The target was a ferrous iron transporter FeoA-like domain-containing protein.

Target sequence: MNNDSPSSHQTLTTSLEQVPAGTMVRIVEIRGGGATERRLRELGLAEGAECRVVRRAPFGGPLELSFGSTRIGLRLADGLVVMVEVLSSATIAA

Starting antibody Fv, with heavy (HC) and light (LC) chains each numbered sequentially: VH: EVQLLESGPGLVKPSQTLSLTCTVSGGSISSSSYIWSWIRQHPGKGLEWIGYILYTGKTYYNPSLKSRVAMSVDTSKNQFSLTLSSVTAADTAVYYCARVVKKDYPFDIWGQGTLVTVSS VL: DIQMTQSPSSLSASVGDRVTIACRASQSIFDFLNWYQQKPGKAPKLLIYATDKLQSGVPSRFSGSGSGTDFTLTISSVRPEDFATYFCQQDSDTPATFGQGTKVDIK

The predicted pose of the binder on its target:
Amino acid sequence: MNNDSPSSHQTLTTSLEQVPAGTMVRIVEIRGGGATERRLRELGLAEGAECRVVRRAPFGGPLELSFGSTRIGLRLADGLVVMVEVLSSATIAA
Amino acid sequence: EVQLLESGPGLVKPSQTLSLTCTVSGGSISSSSYIWSWIRQHPGKGLEWIGYILYTGKTYYNPSLKSRVAMSVDTSKNQFSLTLSSVTAADTAVYYCARVVKKDYPFDIWGQGTLVTVSS
Amino acid sequence: DIQMTQSPSSLSASVGDRVTIACRASQSIFDFLNWYQQKPGKAPKLLIYATDKLQSGVPSRFSGSGSGTDFTLTISSVRPEDFATYFCQQDSDTPATFGQGTKVDIK
């Protein structure tokens, strides 16, 4: 039933910009973010880290991430690329 | 420079549908960098966000209005539109269209506003 | 819904005065806070976005600060043209919500 997808891949990499609220993700790549990227890495939110998108403005706007007991407000701005692997689908936010 | 202008009837009877159009000039509505929005301001009260629309037609509405609101876009005319059904006197307001800068999310350009009065 | 509360609701100032306006969110909005100026009969105009970033064309006497739930708009030396109502607005969560406004009268 679920194996008939045209892509046939179970795990896809996508931009954090496209991830809806409620979704668990694993960070695959961060680059190009300058000071913002450095801050994320200092907080431990680097490649391999798992976090949840708690809230966000629609259409890839500003967002809140939950990482362990830490809450992080993030804007995806000029040059910042955050690629993620979706771990579980959003079911909480509409 | 980009400018937004609201148009539509200024007087609407109760239970009817309010319909407004925003015309974008000096730039294209078809942009992945921007979101288009309607906001209203009730007499003597604060501002209320109505909804967002992308040039692709995808929408997101204020839950308080979701059952009565619809928004659409016509990229060939460089316009987006609002309808609000089953209006009452509580829907009397100045209606603004606005542009949203997608990455930072402020309403960076506003139309001049149009007063819509709901009265018998 | 995130409620935004401004204080004071109105104030009067003389030209050259330092003016501060407070905005409080009902829960953390991090730095996702914008400020607008609205003159009578006109649409709101964006002044500050992302708490402290000045919009192009806005005089440097305007500044913003804060984080989390408590935010401030400051006019370092009020000019006659600064008579207006000021609104804060959060974009941390939907619906986008605005403060009730602070009216600044120039003496």

All structures and binding effects described here were computed rather than measured.

## Design 1

The HC changes were K to R at position 103 and Y to A at position 105. K103 had grazed target E17, P62, R75 and L76, while Y105 lay against target A57, G61 and P62 and hydrogen-bonded to the P58 backbone.

The variant was predicted to engage the target less strongly than the starting antibody. No reliable pose emerged to explain why.

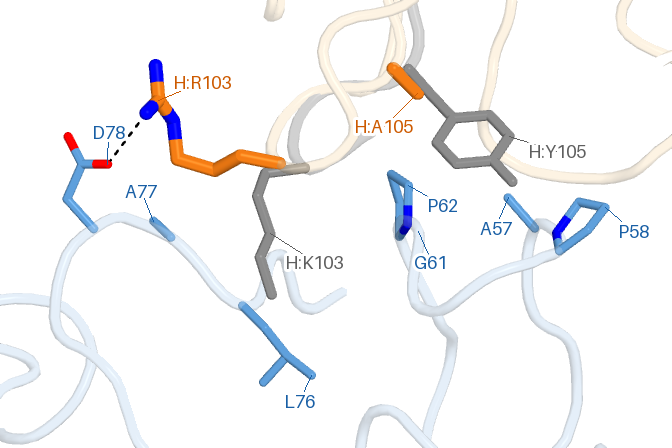
HC K103R and Y105A near target P58, P62 and L76, with old side chains gray, new ones orange and target residues blue. Dashes in these pictures mark polar contacts in a single prediction; the discussion ignores those that don't recur across predictions.

## Design 2

The LC took F to Y at position 32 and S to W at position 92. F32 had rested on target P62, G73, L74 and R75, and S92 had hydrogen-bonded to target R55.

In the model, this variant seemed to bind far less strongly than the starting antibody. Its pose was uncertain, but the larger side chains may have crowded the interface.

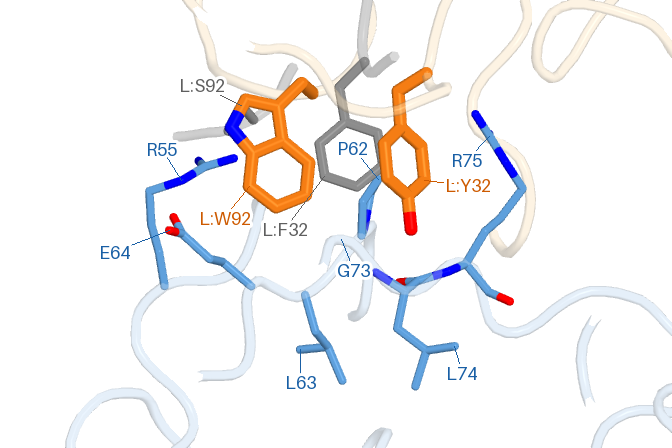
LC F32Y and S92W near target R55, P62 and R75.

## Design 3

This design paired D to E at HC position 104 with A to N at LC position 50. D104 had made a backbone hydrogen bond with target R75, which A50 only brushed.

Following these changes, the binder was expected to bind more tightly, and it became the current lead. N50 pressed against and hydrogen-bonded to target R75, while LC D31 lost its bonds to that arginine. E104 kept the backbone bond but sat near the like charge of target D78. The new amide plausibly helped, though neither change was tested alone.

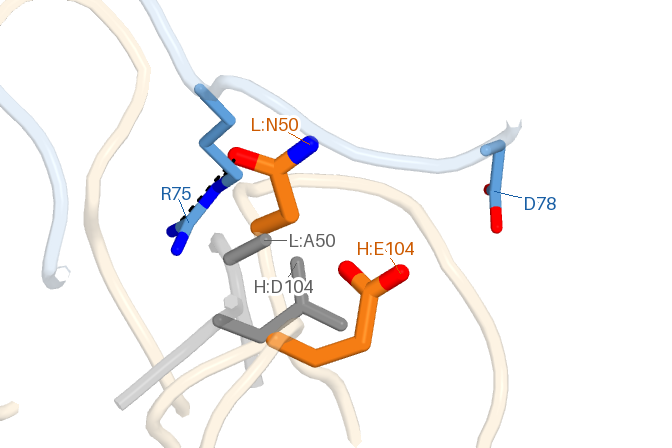
HC D104E and LC A50N beside target R75 and D78.

## Design 4

Next came Y to E at HC position 105 and F to Y at LC position 32. Y105 had covered target A57, P58, G61 and P62, and F32 target P62 and G73 through R75.

Calculations indicated that the pair strongly disfavored complex formation relative to the current lead. No dependable pose resulted, though adding a charge and a hydroxyl to largely nonpolar contacts could be costly.

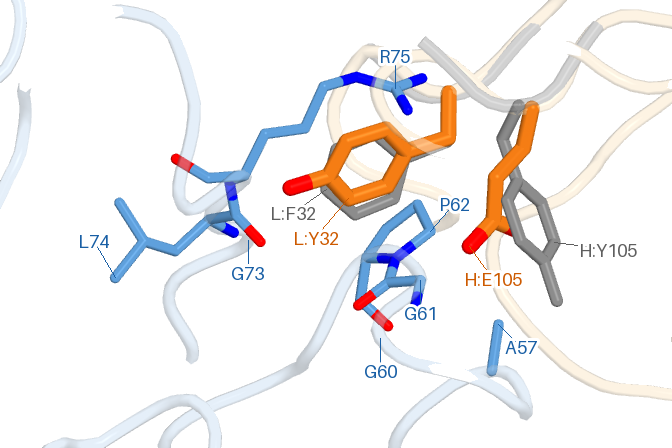
HC Y105E and LC F32Y laid onto the earlier pose, near target A57, P62 and R75.

## Design 5

The same two rings, which both touched target P62, were changed again: Y to M at HC position 105 and F to M at LC position 32.

Predicted affinity fell far below the current lead's, with no convincing pose. Methionine is hydrophobic but flexible, and perhaps could not replace a flat ring at one or both sites.

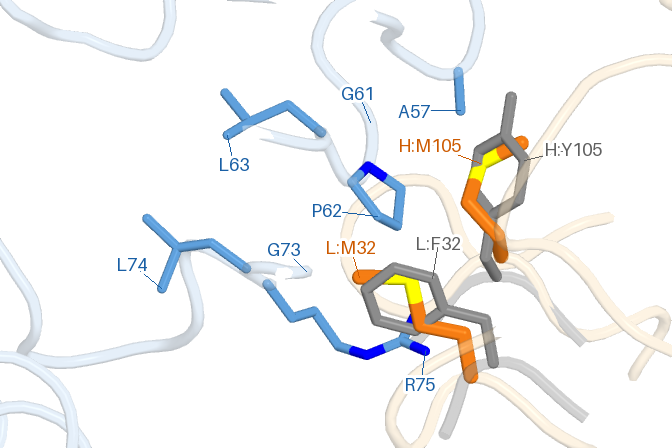
LC F32M and HC Y105M near target G61, P62 and L74.

## Design 6

The changes were K to R at HC position 103 and S to N at LC position 92. In the current lead, K103 leaned on target A77 and S92 had no stable contact.

With both in place, the binder outperformed the current lead in the predictions and replaced it. R103 still touched target A77, adding a salt bridge to E17 and a hydrogen bond to the L76 backbone. N92 made backbone and side-chain hydrogen bonds with target R55. Arginine's broad charged tip and asparagine's amide probably reached partners their predecessors could not hold.

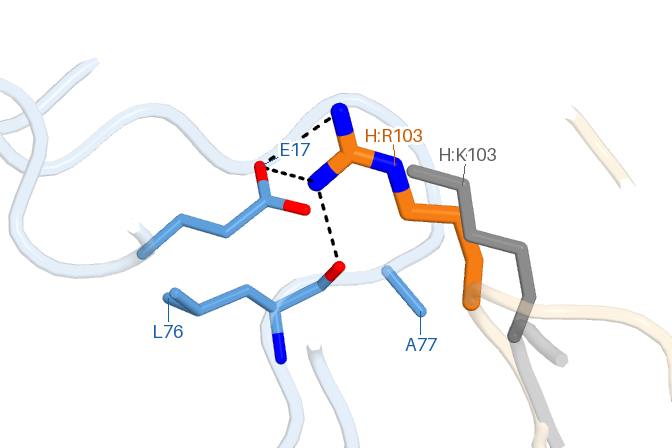
HC K103R beside target E17, L76 and A77.

## Design 7

The HC took I to N at position 35 and Y to H at position 60; the LC took N to A at position 50 and D to N at position 93. On the target, I35 had touched F59, Y60 both P58 and F59, N50 R75, and D93 R55.

The modelled variant engaged the target far less strongly than the current lead. It could not be placed reliably, but more polar surroundings may have suited target F59 poorly.

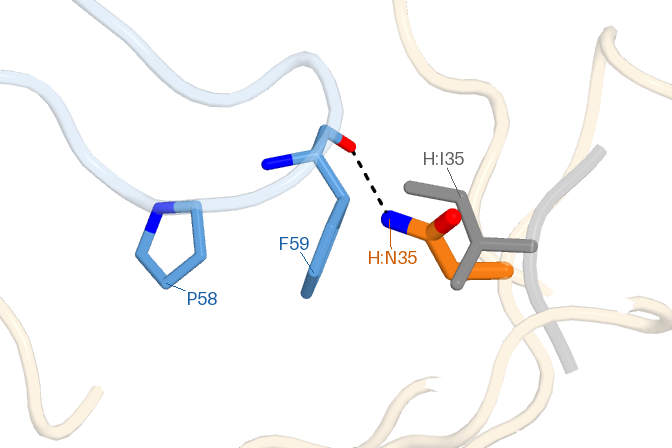
HC I35N near target P58 and F59.

## Design 8

The HC changes were Y to L at position 52, K to I at position 58 and Y to P at position 105, alongside D to L at LC position 93. The old HC residues had contacted the target stretch from A57 to P62, and D93 had met target R55.

Computed binding appeared far weaker than the current lead's. Proline might have distorted its loop, but without a trustworthy pose the cause stayed open.

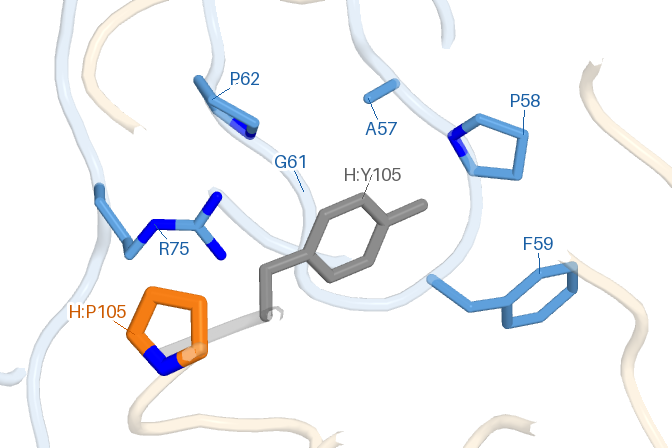
HC Y105P near target A57, P58 and P62.

## Design 9

The HC took I to T at position 35, L to A at position 54, K to P at position 58 and Y to L at position 105. The first three had surrounded target F59, while Y105 hydrogen-bonded to the target P58 backbone.

After these changes, the binder was expected to hold far less tightly than the current lead. T35 and A54 still met target F59, but the proline hardly did. L105 touched target G61 and P62 without the hydrogen bond. Smaller side chains may have loosened the fit around F59.

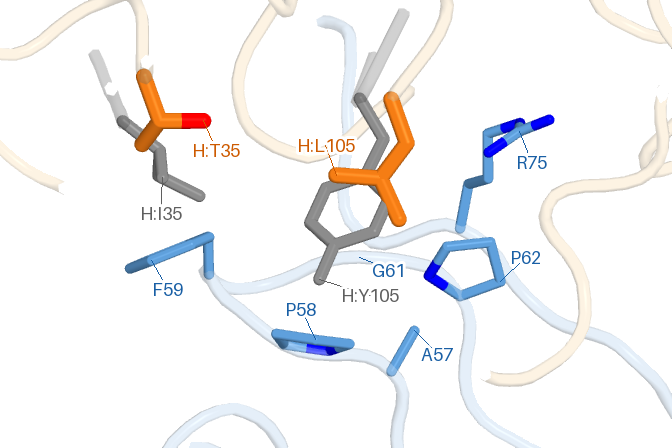
HC Y105L and I35T near target F59, G61 and P62.

## Design 10

The HC took Y to A at position 60, K to M at position 102 and Y to A at position 105, with A to L at LC position 96. Y60 had touched target P58 and F59, K102 target F59, and Y105 the surrounding stretch. A96 had no lasting contact.

Calculations indicated that this set favored complex formation, making it the current lead. A60 and M102 both met target F59, while A105 and L96 made no consistent contact. HC R103 gained target G60, but HC E104 and LC N50 lost their hydrogen bonds to target R75.

Uncharged methionine may have suited the F59 ring better than lysine, though the contacts did not fully explain the gain. A105 had also appeared in Design 1, so its effect may depend on its neighbors.

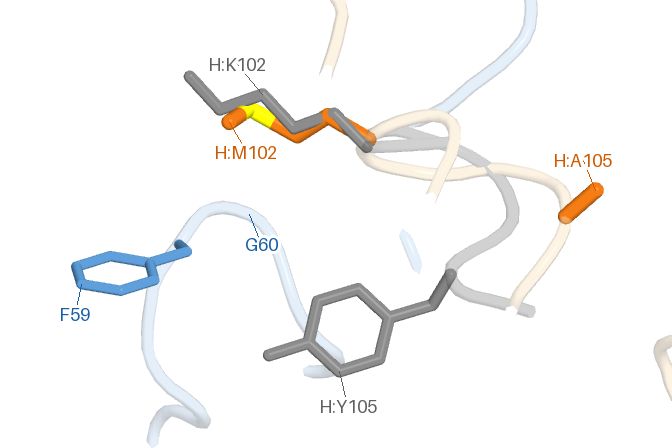
HC Y105A and K102M near target F59 and G60, with the old binder laid onto the new pose.

## Design 11

Two HC residues touching target F59 changed: K to S at position 58 and A to E at position 60.

Predicted affinity stayed about the same, and the current lead was kept. Both replacements touched target F59, and E60 also reached target P58, suggesting some tolerance at these positions.

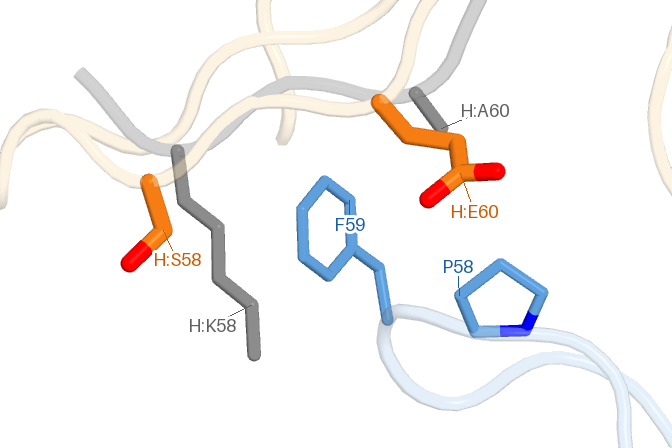
HC A60E and K58S beside target P58 and F59.

## Design 12

The LC changes were F to D at position 30 and F to I at position 32. F30 had lain across target E64 and R71 through G73, and F32 across target P62 and G73 through R75.

With these in place, the binder fell far short of the current lead computationally and had no clear pose. Losing both rings probably removed broad packing, and aspartate may have repelled target E64.

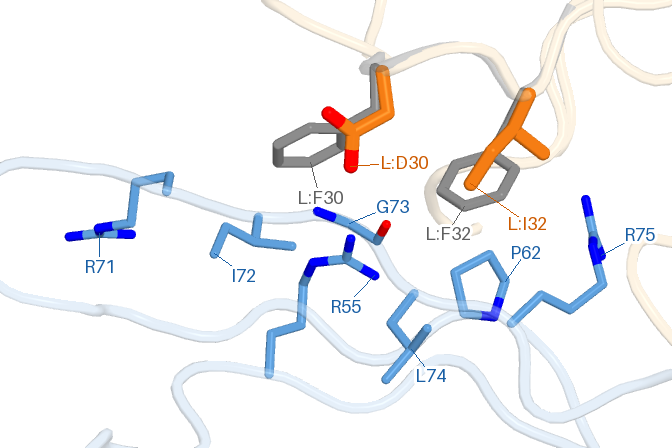
LC F30D and F32I laid onto the earlier pose, near target P62, R71 and G73.

## Design 13

The LC took N to G at position 92 and T to R at position 94. N92 had hydrogen-bonded to target R55, and T94 had rested on target P58.

The variant was predicted to engage far less strongly than the current lead. R94 kept the P58 contact, but G92 only skimmed target A57 and P62, making the lost R55 bonds a likely cause.

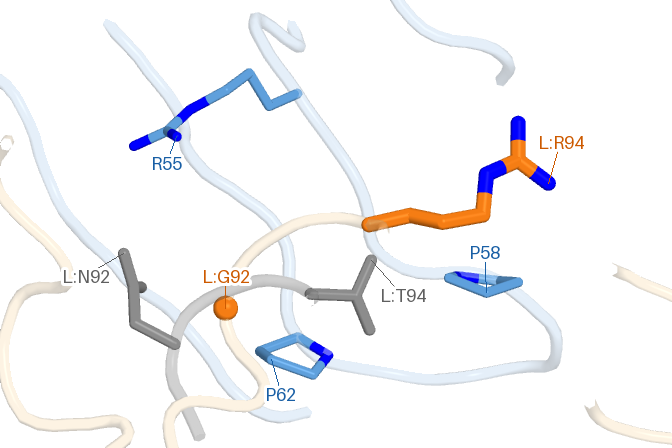
LC N92G and T94R near target R55, P58 and P62.

## Design 14

The LC changes were D to L at position 31, N to A at position 50, D to E at position 93 and T to L at position 94. D31 had lacked a steady partner, N50 grazed target R75, D93 formed a salt bridge with target R55, and T94 touched target P58.

The modelled variant seemed to bind less strongly than the current lead. L31 reached target R39 and L94 kept target P58, but A50 lost contact and E93 scarcely met target R55. The missing salt bridge may have mattered, as may HC M102 slipping off target F59.

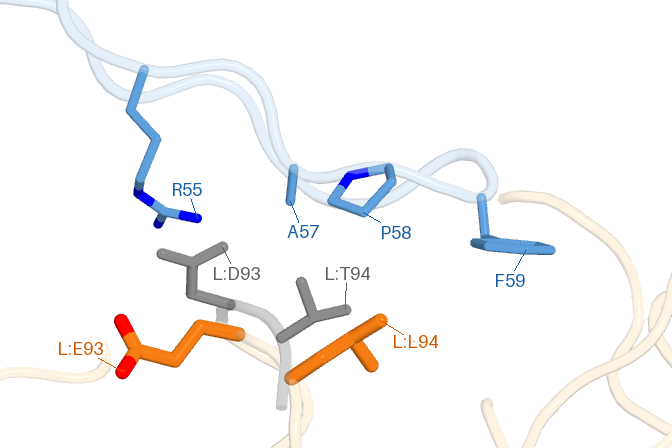
LC D93E and T94L near target R55 and P58.

## Design 15

This design combined Y to N at HC position 52 with N to A at LC position 92. Y52 had flanked target F59, and N92 had bonded to target R55.

Following these changes, binding was expected to be far looser than the current lead's. N52 still touched F59, while A92 merely brushed target A57 and P62. Losing the amide at position 92 was again a plausible cause.

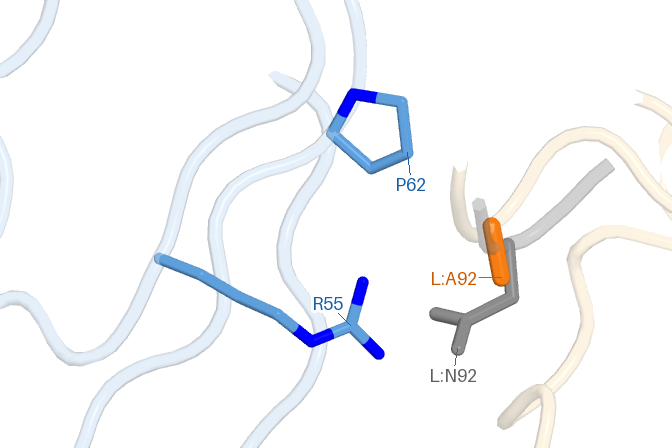
LC N92A near target R55 and P62.

## Design 16

The LC took N to Y at position 50 and N to A at position 92. N50 had lightly touched target R75, while N92 held target R55.

Calculations showed complex formation strongly disfavored relative to the current lead. Y50 settled against target R75, but A92 lost the R55 bonds. Three large losses now shared the removal of N92, suggesting its importance without isolating it.

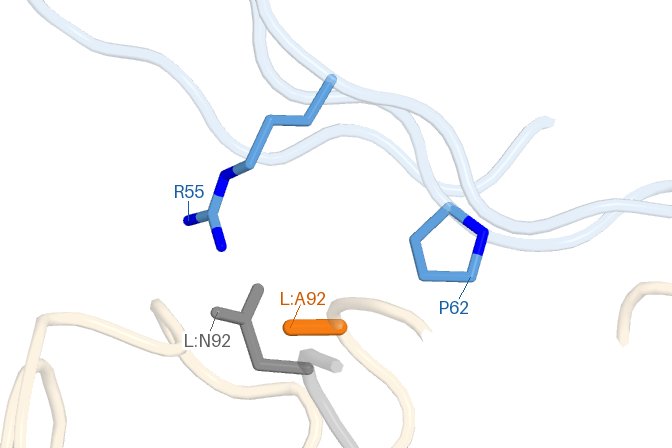
LC N92A with target R55 and P62.

## Design 17

The LC changes were D to L at position 31 and D to E at position 93. D31 had no regular contact, and D93 had paired with the charge of target R55.

The pair weakened predicted affinity relative to the current lead. L31 grazed target R39, E93 kept the salt bridge, and HC R103 gained a backbone hydrogen bond with target R75, so the contacts did not explain the decline.

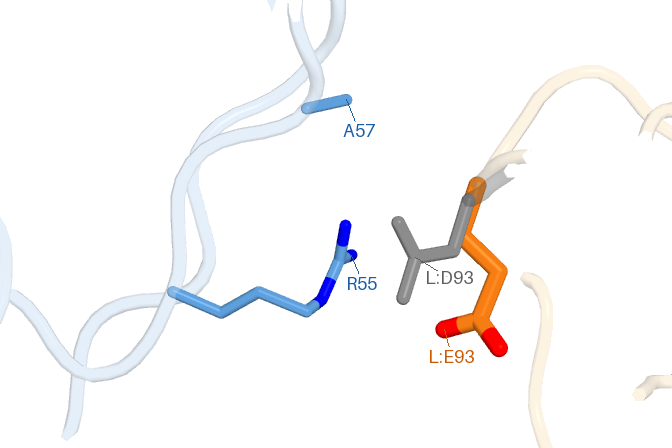
LC D93E near target R55 and A57.

## What the predictions favored

Design 10 was the best overall, with far better predicted binding than the start. It carried the changes from Designs 3, 6 and 10.

Its sequence: VH: EVQLLESGPGLVKPSQTLSLTCTVSGGSISSSSYIWSWIRQHPGKGLEWIGYILYTGKTAYNPSLKSRVAMSVDTSKNQFSLTLSSVTAADTAVYYCARVVMREAPFDIWGQGTLVTVSS VL: DIQMTQSPSSLSASVGDRVTIACRASQSIFDFLNWYQQKPGKAPKLLIYNTDKLQSGVPSRFSGSGSGTDFTLTISSVRPEDFATYFCQQDNDTPLTFGQGTKVDIK

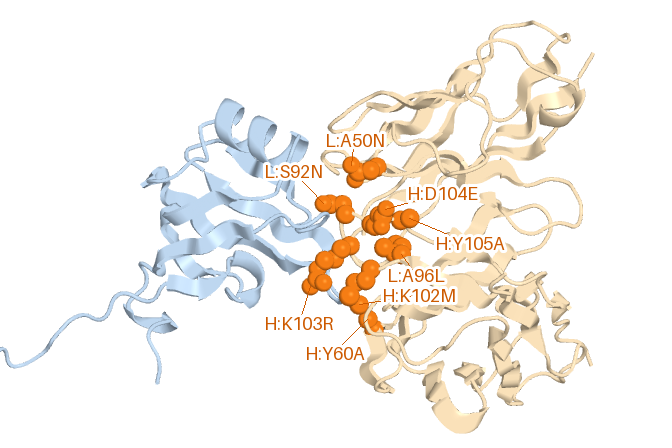
The final complex, with the target pale blue, the binder pale orange and changed side chains as orange spheres.

The predictions favored a largely hydrophobic cradle for target F59, built from HC I35, Y52, L54 and M102, with more freedom at HC positions 58 and 60. They also favored flat, nonpolar rings at LC positions 30 and 32, lying over the target strand around G73.

Around that packing, the preferred side chains complemented the target's charges: HC R103 for E17, LC D91 for R75, and the amide of LC N92 plus the acid of LC D93 for R55.

The changes to avoid, all judged in combinations, were replacing LC F32, removing the amide at LC position 92, and shrinking several residues around target F59 at once. HC position 105 called for caution: the best design had alanine there, but every other design that replaced its tyrosine was predicted to bind less well.